# Shaping an antibody against a phage connector protein

The target is a phage gp6-like head-tail connector protein from Fructilactobacillus fructivorans. The site is a helical surface mixing aromatic, polar and charged side chains, and the binder is an antibody Fv. Every structure here, and every gain, loss or tie, is a computational estimate rather than a measurement.

Target sequence: MPELNDFKDTIKVLGNDEDSLLQGYLNVAEANVQNAVGSNVPGFFERDEIRDAYNICVYSLAGAFYTYRIALSDTPTYDVSFTYKSLIGFMRSKYDVLESEQNEDDDNG

Starting antibody: VH: QVQLQESGAEVMKPGASVKISCKATGYTDVMDFMEWVKQRPGHGLEWIGEIELFFGTAYYNEKFKGKATFTADTSSNTAYMQLSSLTSEDSAVYYCARDDDPIQYWGQGTTLTVSS VL: DIELTQSPATLSVTPGDSVSLSCRASQSVDNNLHWYQQKSHESPRLLIKYASTRESGIPSRFSGSGSGTDFTLSINSVETEDFGMYFCQQSSSLVLTFGGGTKLEIK

A model of the two together, with the target as the first chain:
């Protein structure tokens, strides 16, 4: 699961001066990814086949927020946007199958 | 609830440029994509490309590179598509749409007629 | 690009008939295949997502099946409001493609 120190290693930030800000970016990124995929399958993002994609997706988005704030740039963030979108698509595909199976079990149970 | 409102129909001459707008309402996510789709009789639906609305990052179907240019205005939550060097092949209905996996929300369509 | 081939191009039926519409992909799209309805002078409407999941508000007479390259949209007991165009869309690649469509018309 996403953790602040792993995120800091990913974006190569040293020290603790920005910990509160970086945690804020992580929280926003997690909420965004979960809204884009879904929240009705308990433990979905912790599954072995999903967890790495989820973490990379969250770190990529949070890193984009951090980079955008610092650079004050209108330079396109093309690679991050497509990494995000590709990982969301992968997770949505798996999520739909599991949610559909869960709803069928609830209807029968 | 997401709603997409496109600008009105356009009649243009060959060689001109046109800018179609798409205003989104009911949207709350930071990372969000607007798709653009062309529909002509006999050619079906063609994906032109997409723009991420917060960063302004655009990706184009290779077929439409140089024809279409996407921009966005985050303060008004509006995406724009400019079509340049218009020809009769550009006469079509153009949709903006939200998400691509699947496309769930569609604008009402903008009819572009290019005639001399 | 992933090519989607829909068949038949036109399907003429009487209300109450049951029908199946085909979409074949040029390569596997797993379950990343979605179905839309488009009535005259309207925007497309999402019917089925991820091959088999009905979108909220879509009547149960619509169902989807298939995976990989071969997909089917089924309409049990066609109603008069069902006539129009139907097309599939794949989202497996970053370049989206659509099928050419099947026109469902009254016989």
């Amino acid at each position: 699961m996403p953790e602040l120190n792993d995120f800091k290693d990913t974006i190569k930030v040293l020290g603790n001066d920005e910990d509160s800000l970086l945690q804020g970016y992580l929280n926003v990124a997690e909420a965004n990814v979960q809204n884009a995929v879904g929240s009705n399958v308990p433990g979905f993002f912790e599954r072995d086949e999903i967890r790495d994609a989820y973490n990379i997706c969250v770190y990529s988005l949070a890193g984009a927020f951090y980079t955008y704030r610092i650079a004050l740039s209108d330079t396109p963030t093309y690679d991050v946007s497509f990494t995000y979108k590709s990982l969301i698509g992968f997770m949505r595909s798996k999520y739909d199958v599991l949610e559909s199976e869960q709803n069928e079990d609830d209807d029968n149970g | 609830q997401v709603q997409l409102q496109e600008s009105g129909a356009e009649v243009m001459k060959p060689g001109a440029s046109v800018k179609i707008s798409c205003k989104a309402t009911g949207y709350t996510d930071v990372m969000d994509f607007m798709e653009w789709v062309k529909q002509r009789p006999g050619h079906g639906l063609e994906w032109i490309g997409e723009i991420e609305l917060f960063f302004g990052t655009a990706y184009y179907n290779e077929k439409f590179k140089g024809k279409a240019t996407f921009t966005a205005d985050t303060s008004s939550n509006t995406a724009y598509m400019q079509l340049s060097s218009l020809t009769s092949e550009d006469s079509a209905v153009y949709y903006c749409a939200r998400d691509d996996d699947p496309i769930q929300y569609w604008g009402q369509g903008t009819t572009l007629t290019v005639s001399s | 690009d992933i090519e989607l081939t829909q068949s038949p191009a036109t399907l003429s039926v009487t209300p109450g008939d049951s029908v199946s519409l085909s979409c074949r992909a040029s390569q596997s799209v797993d379950n990343n295949l979605h179905w839309y309805q488009q009535k005259s002078h309207e925007s497309p409407r999402l019917l089925i997502k991820y091959a088999s999941t009905r979108e909220s508000g879509i009547p149960s007479r619509f169902s989807g099946s298939g995976s990989g390259t071969d997909f089917t949209l089924s309409i049990n007991s066609v109603e008069t409001e069902d006539f129009g165009m139907y097309f599939c869309q794949q989202s497996s690649s970053l370049v989206l493609t659509f099928g050419g469509g099947t026109k469902l018309e009254i016989k």

Numbering is sequential along each chain, with no antibody numbering scheme. Each round mutates the best design so far, the incumbent, and is compared with it.

## Round 1

Light-chain Leu94, in CDR-L3, rests against target Phe82. Would mutating leucine 94 to proline be worthwhile?

No, predicted binding declines sharply, and the starting design stays. The variant cannot be placed on the target with confidence. Proline may distort the loop while also shortening the reach to Phe82.

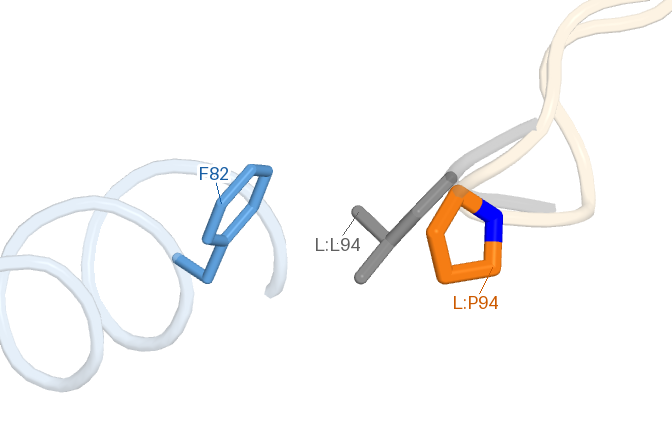
Light-chain leucine 94 to proline, overlaid on the earlier pose near target Phe82, with the old side chain gray, the new one orange and target residues blue. Each close-up shows one of several predicted models, with close polar atoms joined by dashes; the discussion ignores those that don't recur across predictions.

## Round 2

Heavy-chain Asp29, in CDR-H1, only grazes target Asn32 and Asn35. Does aspartate 29 to asparagine favour or disfavour binding?

It favours predicted binding, and the variant becomes the incumbent. Asn29 packs against both asparagines, hydrogen bonding to Asn35 and the backbone of Asn32. An amide can donate hydrogen bonds as well as accept them, which probably suits this patch better than a carboxylate does.

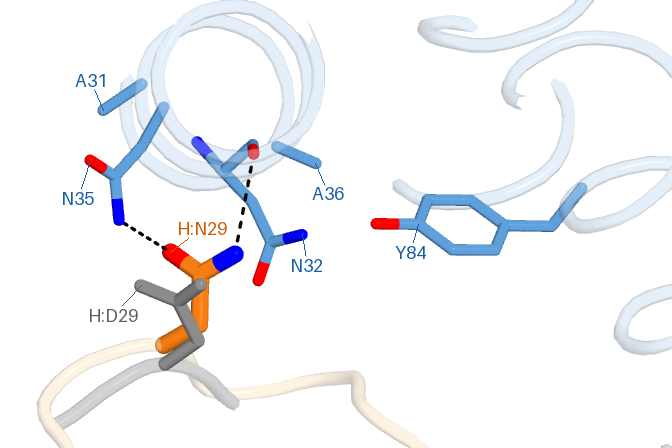
Heavy-chain aspartate 29 to asparagine, with target Asn32, Asn35 and Tyr84.

## Round 3

Light-chain Val95, in CDR-L3, makes no lasting contact with the target. Would valine 95 to proline disrupt binding?

Yes, modelled binding suffers, so valine stays. Pro95 makes no contact either, but heavy-chain Asp99 switches its salt bridge from target Arg92 to Lys85, and heavy-chain Asp100 loses its own to Lys85. A stiffer loop may be unsettling its neighbours.

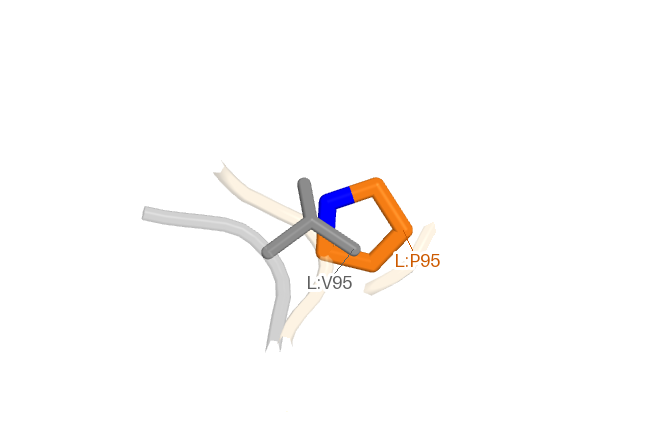
Light-chain valine 95 to proline, with no target residue near enough to draw.

## Round 4

Heavy-chain Phe33, in CDR-H1, lies against target Ser81, Tyr84 and Lys85. Does phenylalanine 33 to methionine give a better, worse or equivalent binder?

The prediction is an equivalent one, and the incumbent stands. Met33 only brushes Lys85, but heavy-chain Asn29 and Met31 gain contacts with target Asn32, perhaps offsetting the lost ring.

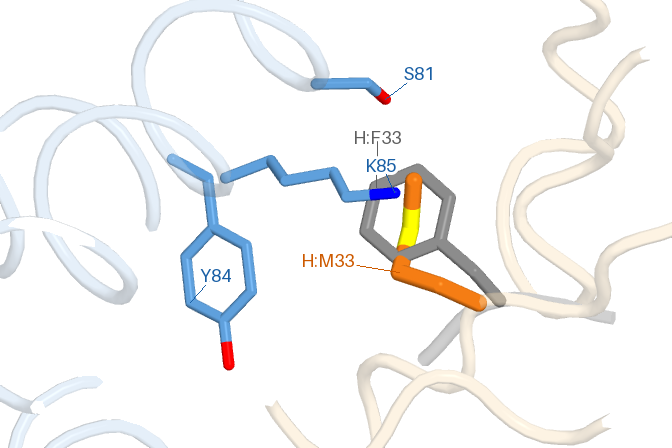
Heavy-chain phenylalanine 33 to methionine, with target Ser81, Tyr84 and Lys85.

## Round 5

Heavy-chain Phe54, in CDR-H2, packs against target Phe65 and Tyr68. Would phenylalanine 54 to methionine be worth keeping?

No, computed binding declines, and the mutation is dropped. Met54 hardly reaches Phe65 and loses Tyr68. A flat ring seems to fit these aromatic partners better than a flexible chain.

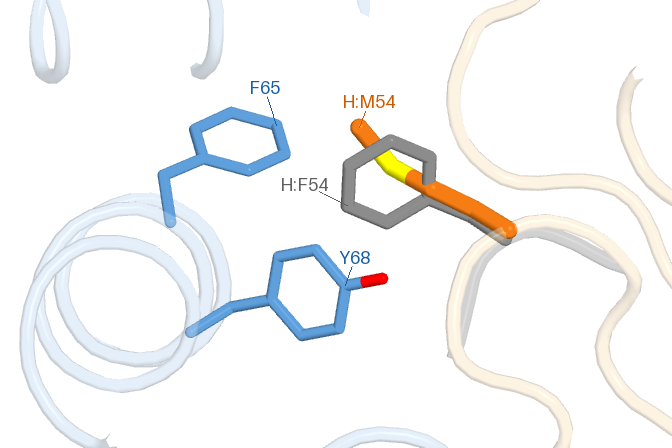
Heavy-chain phenylalanine 54 to methionine, with target Phe65 and Tyr68.

## Round 6

Heavy-chain Asn29 hydrogen bonds to target Asn32 and Asn35, while heavy-chain Asp100, in CDR-H3, forms a salt bridge with target Lys85. Do asparagine 29 to tyrosine and aspartate 100 to methionine together help or hinder binding?

They hinder it in the prediction, and neither is kept. Tyr29 finds no stable contact, and Met100 gives up the salt bridge, making a backbone hydrogen bond to target Arg92 instead. Either loss could account for the decline.

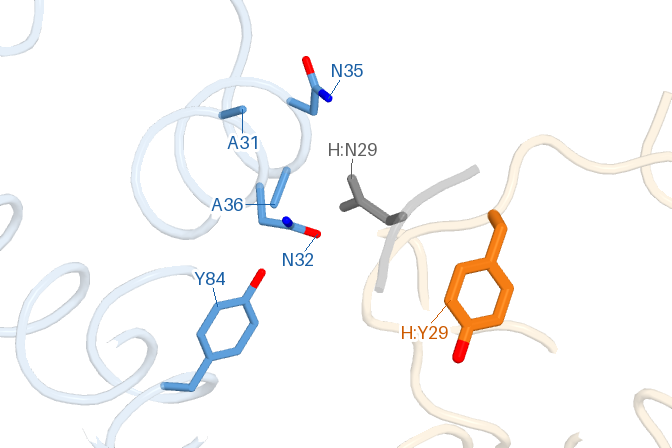
Heavy-chain asparagine 29 to tyrosine, with target Asn32, Asn35 and Tyr84.

## Round 7

Heavy-chain Phe54 sits against target Phe65 and Tyr68, and light-chain Thr53, in CDR-L2, hydrogen bonds to target Asp96 and Ser100. Would phenylalanine 54 to tyrosine plus threonine 53 to valine disrupt binding?

No, the pair enhances predicted binding, and both enter the incumbent. Tyr54 preserves the aromatic packing. Val53 trades hydrogen bonds for packing on target Val97 and Ser100, while light-chain Lys49 gains a salt bridge to Asp96. That exchange may help, but neither mutation can be credited alone.

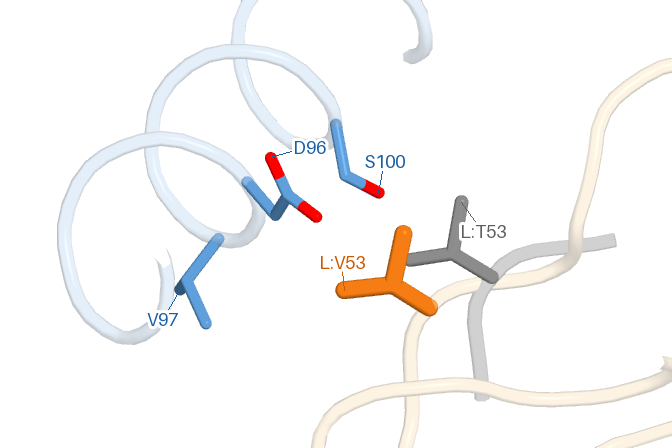
Light-chain threonine 53 to valine, with target Asp96, Val97 and Ser100.

## Round 8

Heavy-chain Thr57, in CDR-H2, makes only glancing contact with target Ser81 in this incumbent. Is the design better, worse or equivalent with threonine 57 to serine?

It is computed to be equivalent, so threonine stays. Ser57 hydrogen bonds to target Thr77. Both side chains carry a hydroxyl, and the methyl group seems to matter little.

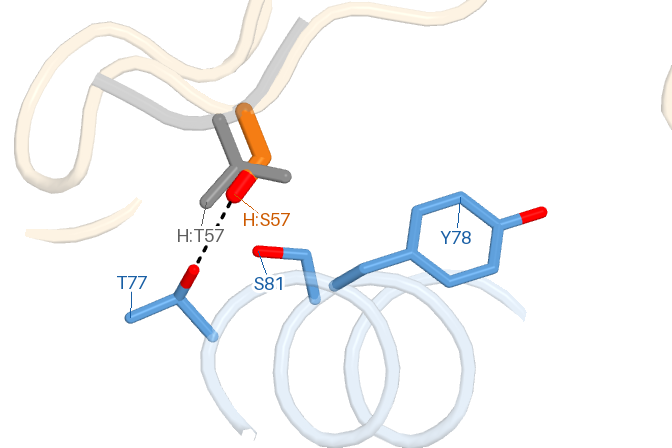
Heavy-chain threonine 57 to serine, with target Thr77, Tyr78 and Ser81.

## Round 9

Light-chain Leu94 still leans on target Phe82. Would leucine 94 to isoleucine be worth adopting?

Not especially; predicted binding barely changes, and leucine remains. Ile94 also packs on Phe82. Unlike proline, it keeps a similar hydrophobic bulk and a backbone NH, which may be why it is tolerated.

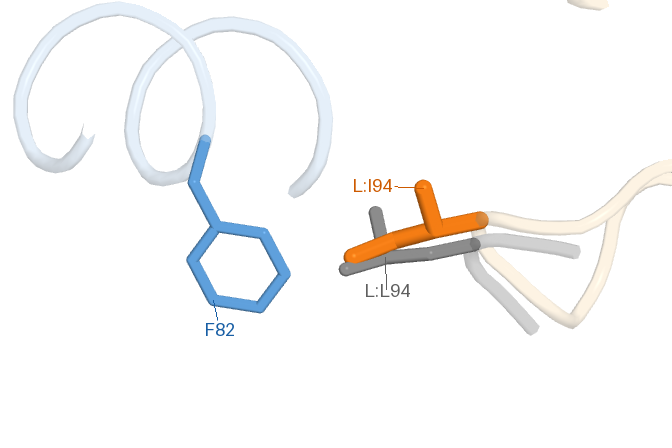
Light-chain leucine 94 to isoleucine, with target Phe82.

## Round 10

Heavy-chain Gln104, in CDR-H3, has no persistent target contact. Does glutamine 104 to glutamate favour or disfavour binding?

It favours modelled binding and joins the incumbent. Glu104 also stays clear of the target, but heavy-chain Asp99 takes over the salt bridge to target Lys85 from Asp100, whose backbone now hydrogen bonds to target Arg92. Extra negative charge may suit this basic stretch, though no direct contact explains the gain.

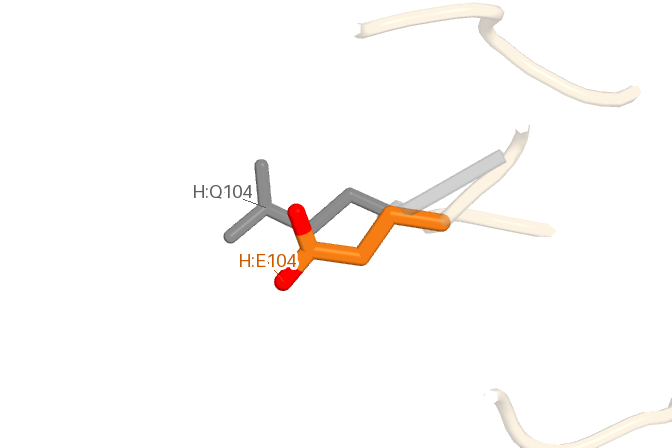
Heavy-chain glutamine 104 to glutamate, with no target residue near enough to draw.

## Round 11

Heavy-chain Glu52, in CDR-H2, just skims target Ser81. Would glutamate 52 to lysine disrupt binding?

Yes, binding is predicted to weaken, and glutamate stays. Lys52 holds no contact, heavy-chain Thr57 stops packing on Ser81, and heavy-chain Val30 loses its backbone hydrogen bond to target Asn32. The charge reversal may disturb the loops facing target Lys85.

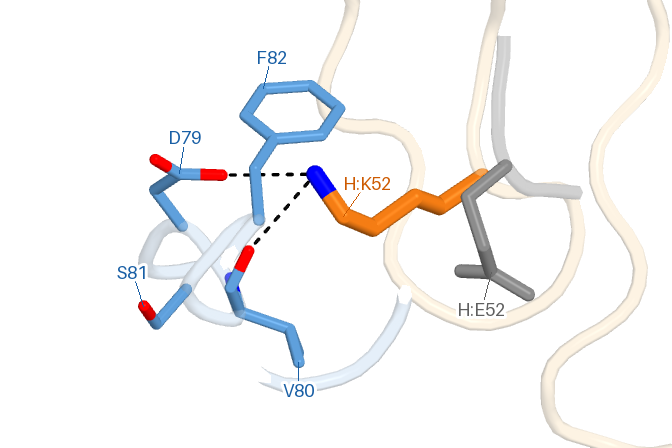
Heavy-chain glutamate 52 to lysine, with target Asp79, Val80, Ser81 and Phe82.

## Round 12

Heavy-chain Thr57 now packs on target Tyr78 and Ser81 and hydrogen bonds to the latter. In this setting, is threonine 57 to serine better, worse or equivalent?

It is again equivalent in the prediction, and is not adopted. Ser57 keeps the hydrogen bond and packs on target Tyr78 and Phe82, so either small hydroxyl side chain appears to serve.

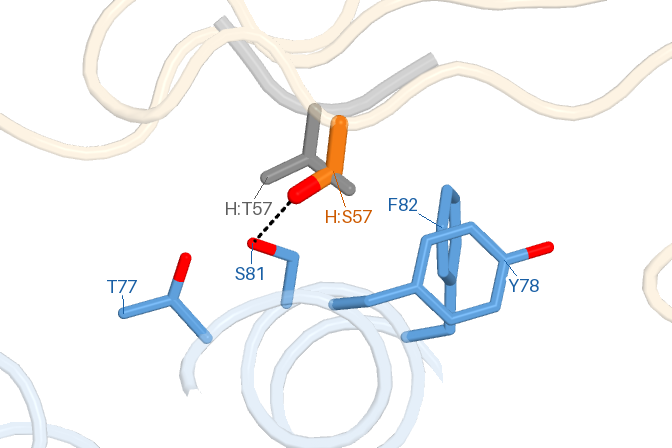
Heavy-chain threonine 57 to serine, with target Thr77, Tyr78, Ser81 and Phe82.

## Round 13

Light-chain Asn32, in CDR-L1, lightly touches target Gly89 and Ser93. Would asparagine 32 to histidine be worth keeping?

No, expected binding declines, and the incumbent holds. His32 packs on both residues, but CDR-H3 rearranges its pairings with target Lys85 and Arg92, losing some and gaining others. The ring may crowd this spot, although the contacts give no clear explanation.

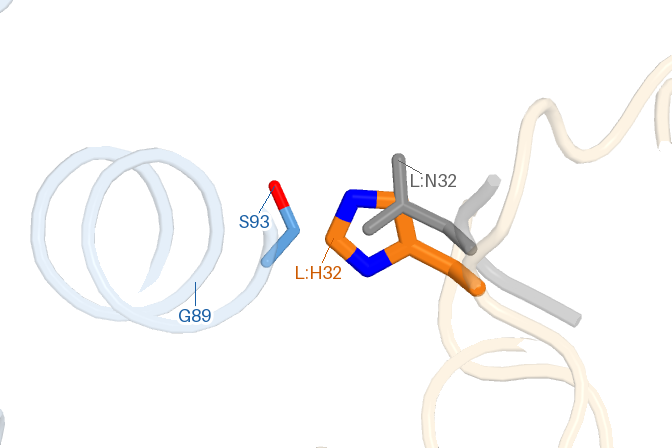
Light-chain asparagine 32 to histidine, with target Gly89 and Ser93.

## Round 14

Heavy-chain Val30, in CDR-H1, packs on target Phe65 and hydrogen bonds through its backbone to target Asn32. Light-chain Leu96, in CDR-L3, has no regular contact. Do valine 30 to leucine and leucine 96 to tyrosine together favour or disfavour binding?

They are predicted to do neither, and both are set aside. Leu30 repeats valine's contacts, while Tyr96 adds a hydrogen bond to target Lys85. That lysine already has acidic partners, so another may add little.

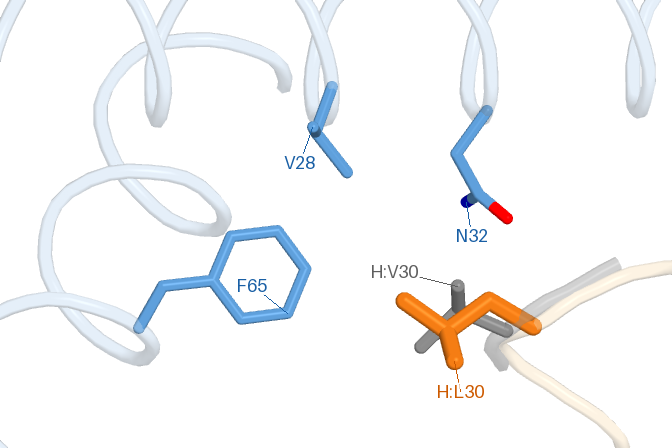
Heavy-chain valine 30 to leucine, with target Val28, Asn32 and Phe65.

## Round 15

Heavy-chain Met31, in CDR-H1, nestles against target Leu61 and Tyr84. Would methionine 31 to isoleucine disrupt binding?

No, computed binding looks undisturbed, though without a gain methionine stays. Ile31 keeps both partners, adds packing on target Asn32 and Phe65, and makes a backbone hydrogen bond to Asn32. Either hydrophobic side chain seems to fill the space adequately.

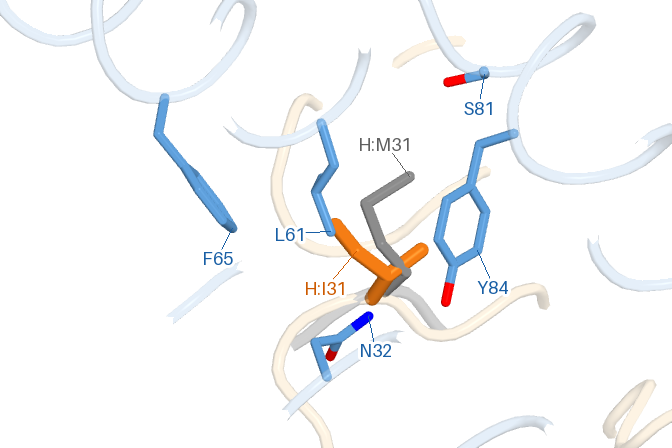
Heavy-chain methionine 31 to isoleucine, with target Asn32, Leu61, Phe65 and Tyr84.

## Round 16

Heavy-chain Val30 still contacts target Asn32 and Phe65. Is valine 30 to leucine, on its own, better, worse or equivalent?

The modelled binding is equivalent, and valine is retained. Leu30 makes the same contacts, suggesting that neither mutation in round 14 was masking a large effect of the other.

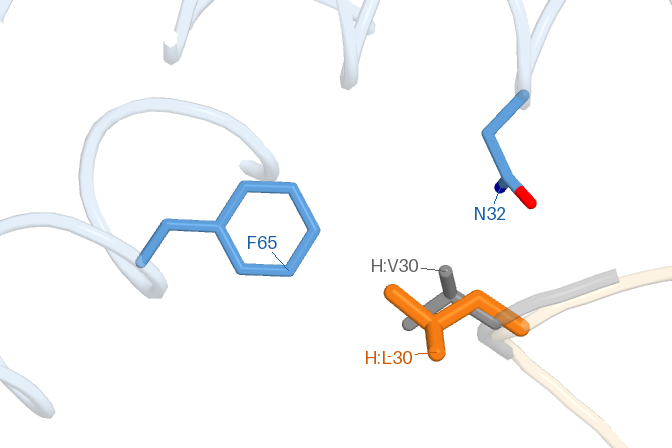
Heavy-chain valine 30 to leucine, with target Asn32 and Phe65.

## Round 17

Light-chain Val53 packs against target Val97 and Ser100. Would valine 53 to aspartate be worth adopting?

No, predicted binding falls steeply, and valine stays. No reliable bound structure emerges. A carboxylate would sit beside hydrophobic Val97 and probably repel target Asp96, problems that uncharged threonine and valine avoid.

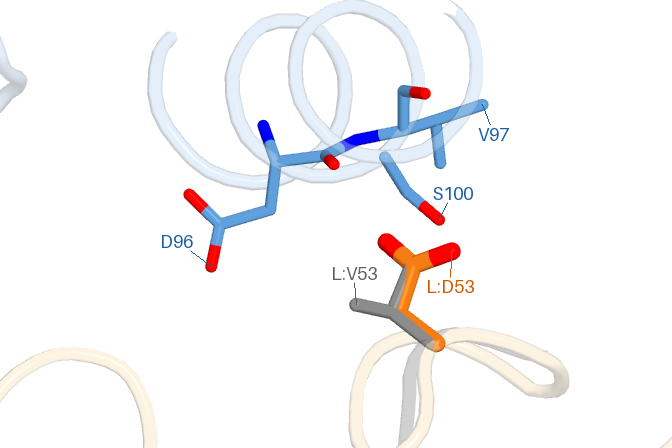
Light-chain valine 53 to aspartate, overlaid on the earlier pose near target Asp96, Val97 and Ser100.

## The final design

The best design is the incumbent from round 10. It carries heavy-chain aspartate 29 to asparagine, phenylalanine 54 to tyrosine and glutamine 104 to glutamate, plus light-chain threonine 53 to valine. Its predicted binding is far better than at the start, and its interface is modelled with confidence.

Final antibody: VH: QVQLQESGAEVMKPGASVKISCKATGYTNVMDFMEWVKQRPGHGLEWIGEIELYFGTAYYNEKFKGKATFTADTSSNTAYMQLSSLTSEDSAVYYCARDDDPIEYWGQGTTLTVSS VL: DIELTQSPATLSVTPGDSVSLSCRASQSVDNNLHWYQQKSHESPRLLIKYASVRESGIPSRFSGSGSGTDFTLSINSVETEDFGMYFCQQSSSLVLTFGGGTKLEIK

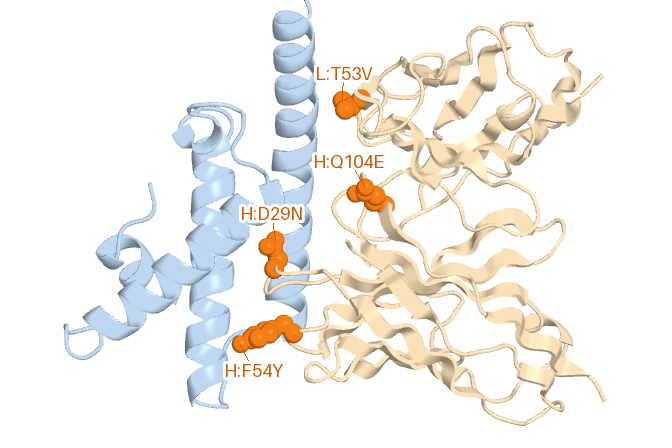
The final complex, with the target pale blue, the antibody pale orange and the side chains that differ from the start as orange spheres.

## What this target wants

The predictions favour aromatic side chains at heavy-chain 54 and 55, against the target patch around Phe65 and Tyr68, and hydrophobic ones at heavy-chain 30 and 31, against Phe65, Leu61 and Tyr84. Target Phe82 is covered by heavy-chain Tyr59 and by leucine or isoleucine at light-chain 94. Asparagine suits heavy-chain 29, beside target Asn32 and Asn35, and a small hydroxyl side chain suits heavy-chain 57.

Target Lys85 draws acidic partners in heavy-chain Glu35, Glu50 and Asp99, while the CDR-H3 backbone holds target Arg92. Glutamate is favoured at heavy-chain 104 even without contact. Around target Asp96 and Val97, the best design uses light-chain Lys49, Tyr50 and a small uncharged residue at 53.

The predictions argue most strongly against proline at light-chain 94 and aspartate at light-chain 53. They also disfavour proline at light-chain 95, histidine at light-chain 32, lysine at heavy-chain 52, methionine at heavy-chain 54, and heavy-chain Tyr29 combined with Met100. Extra contacts alone do not reliably improve predicted binding.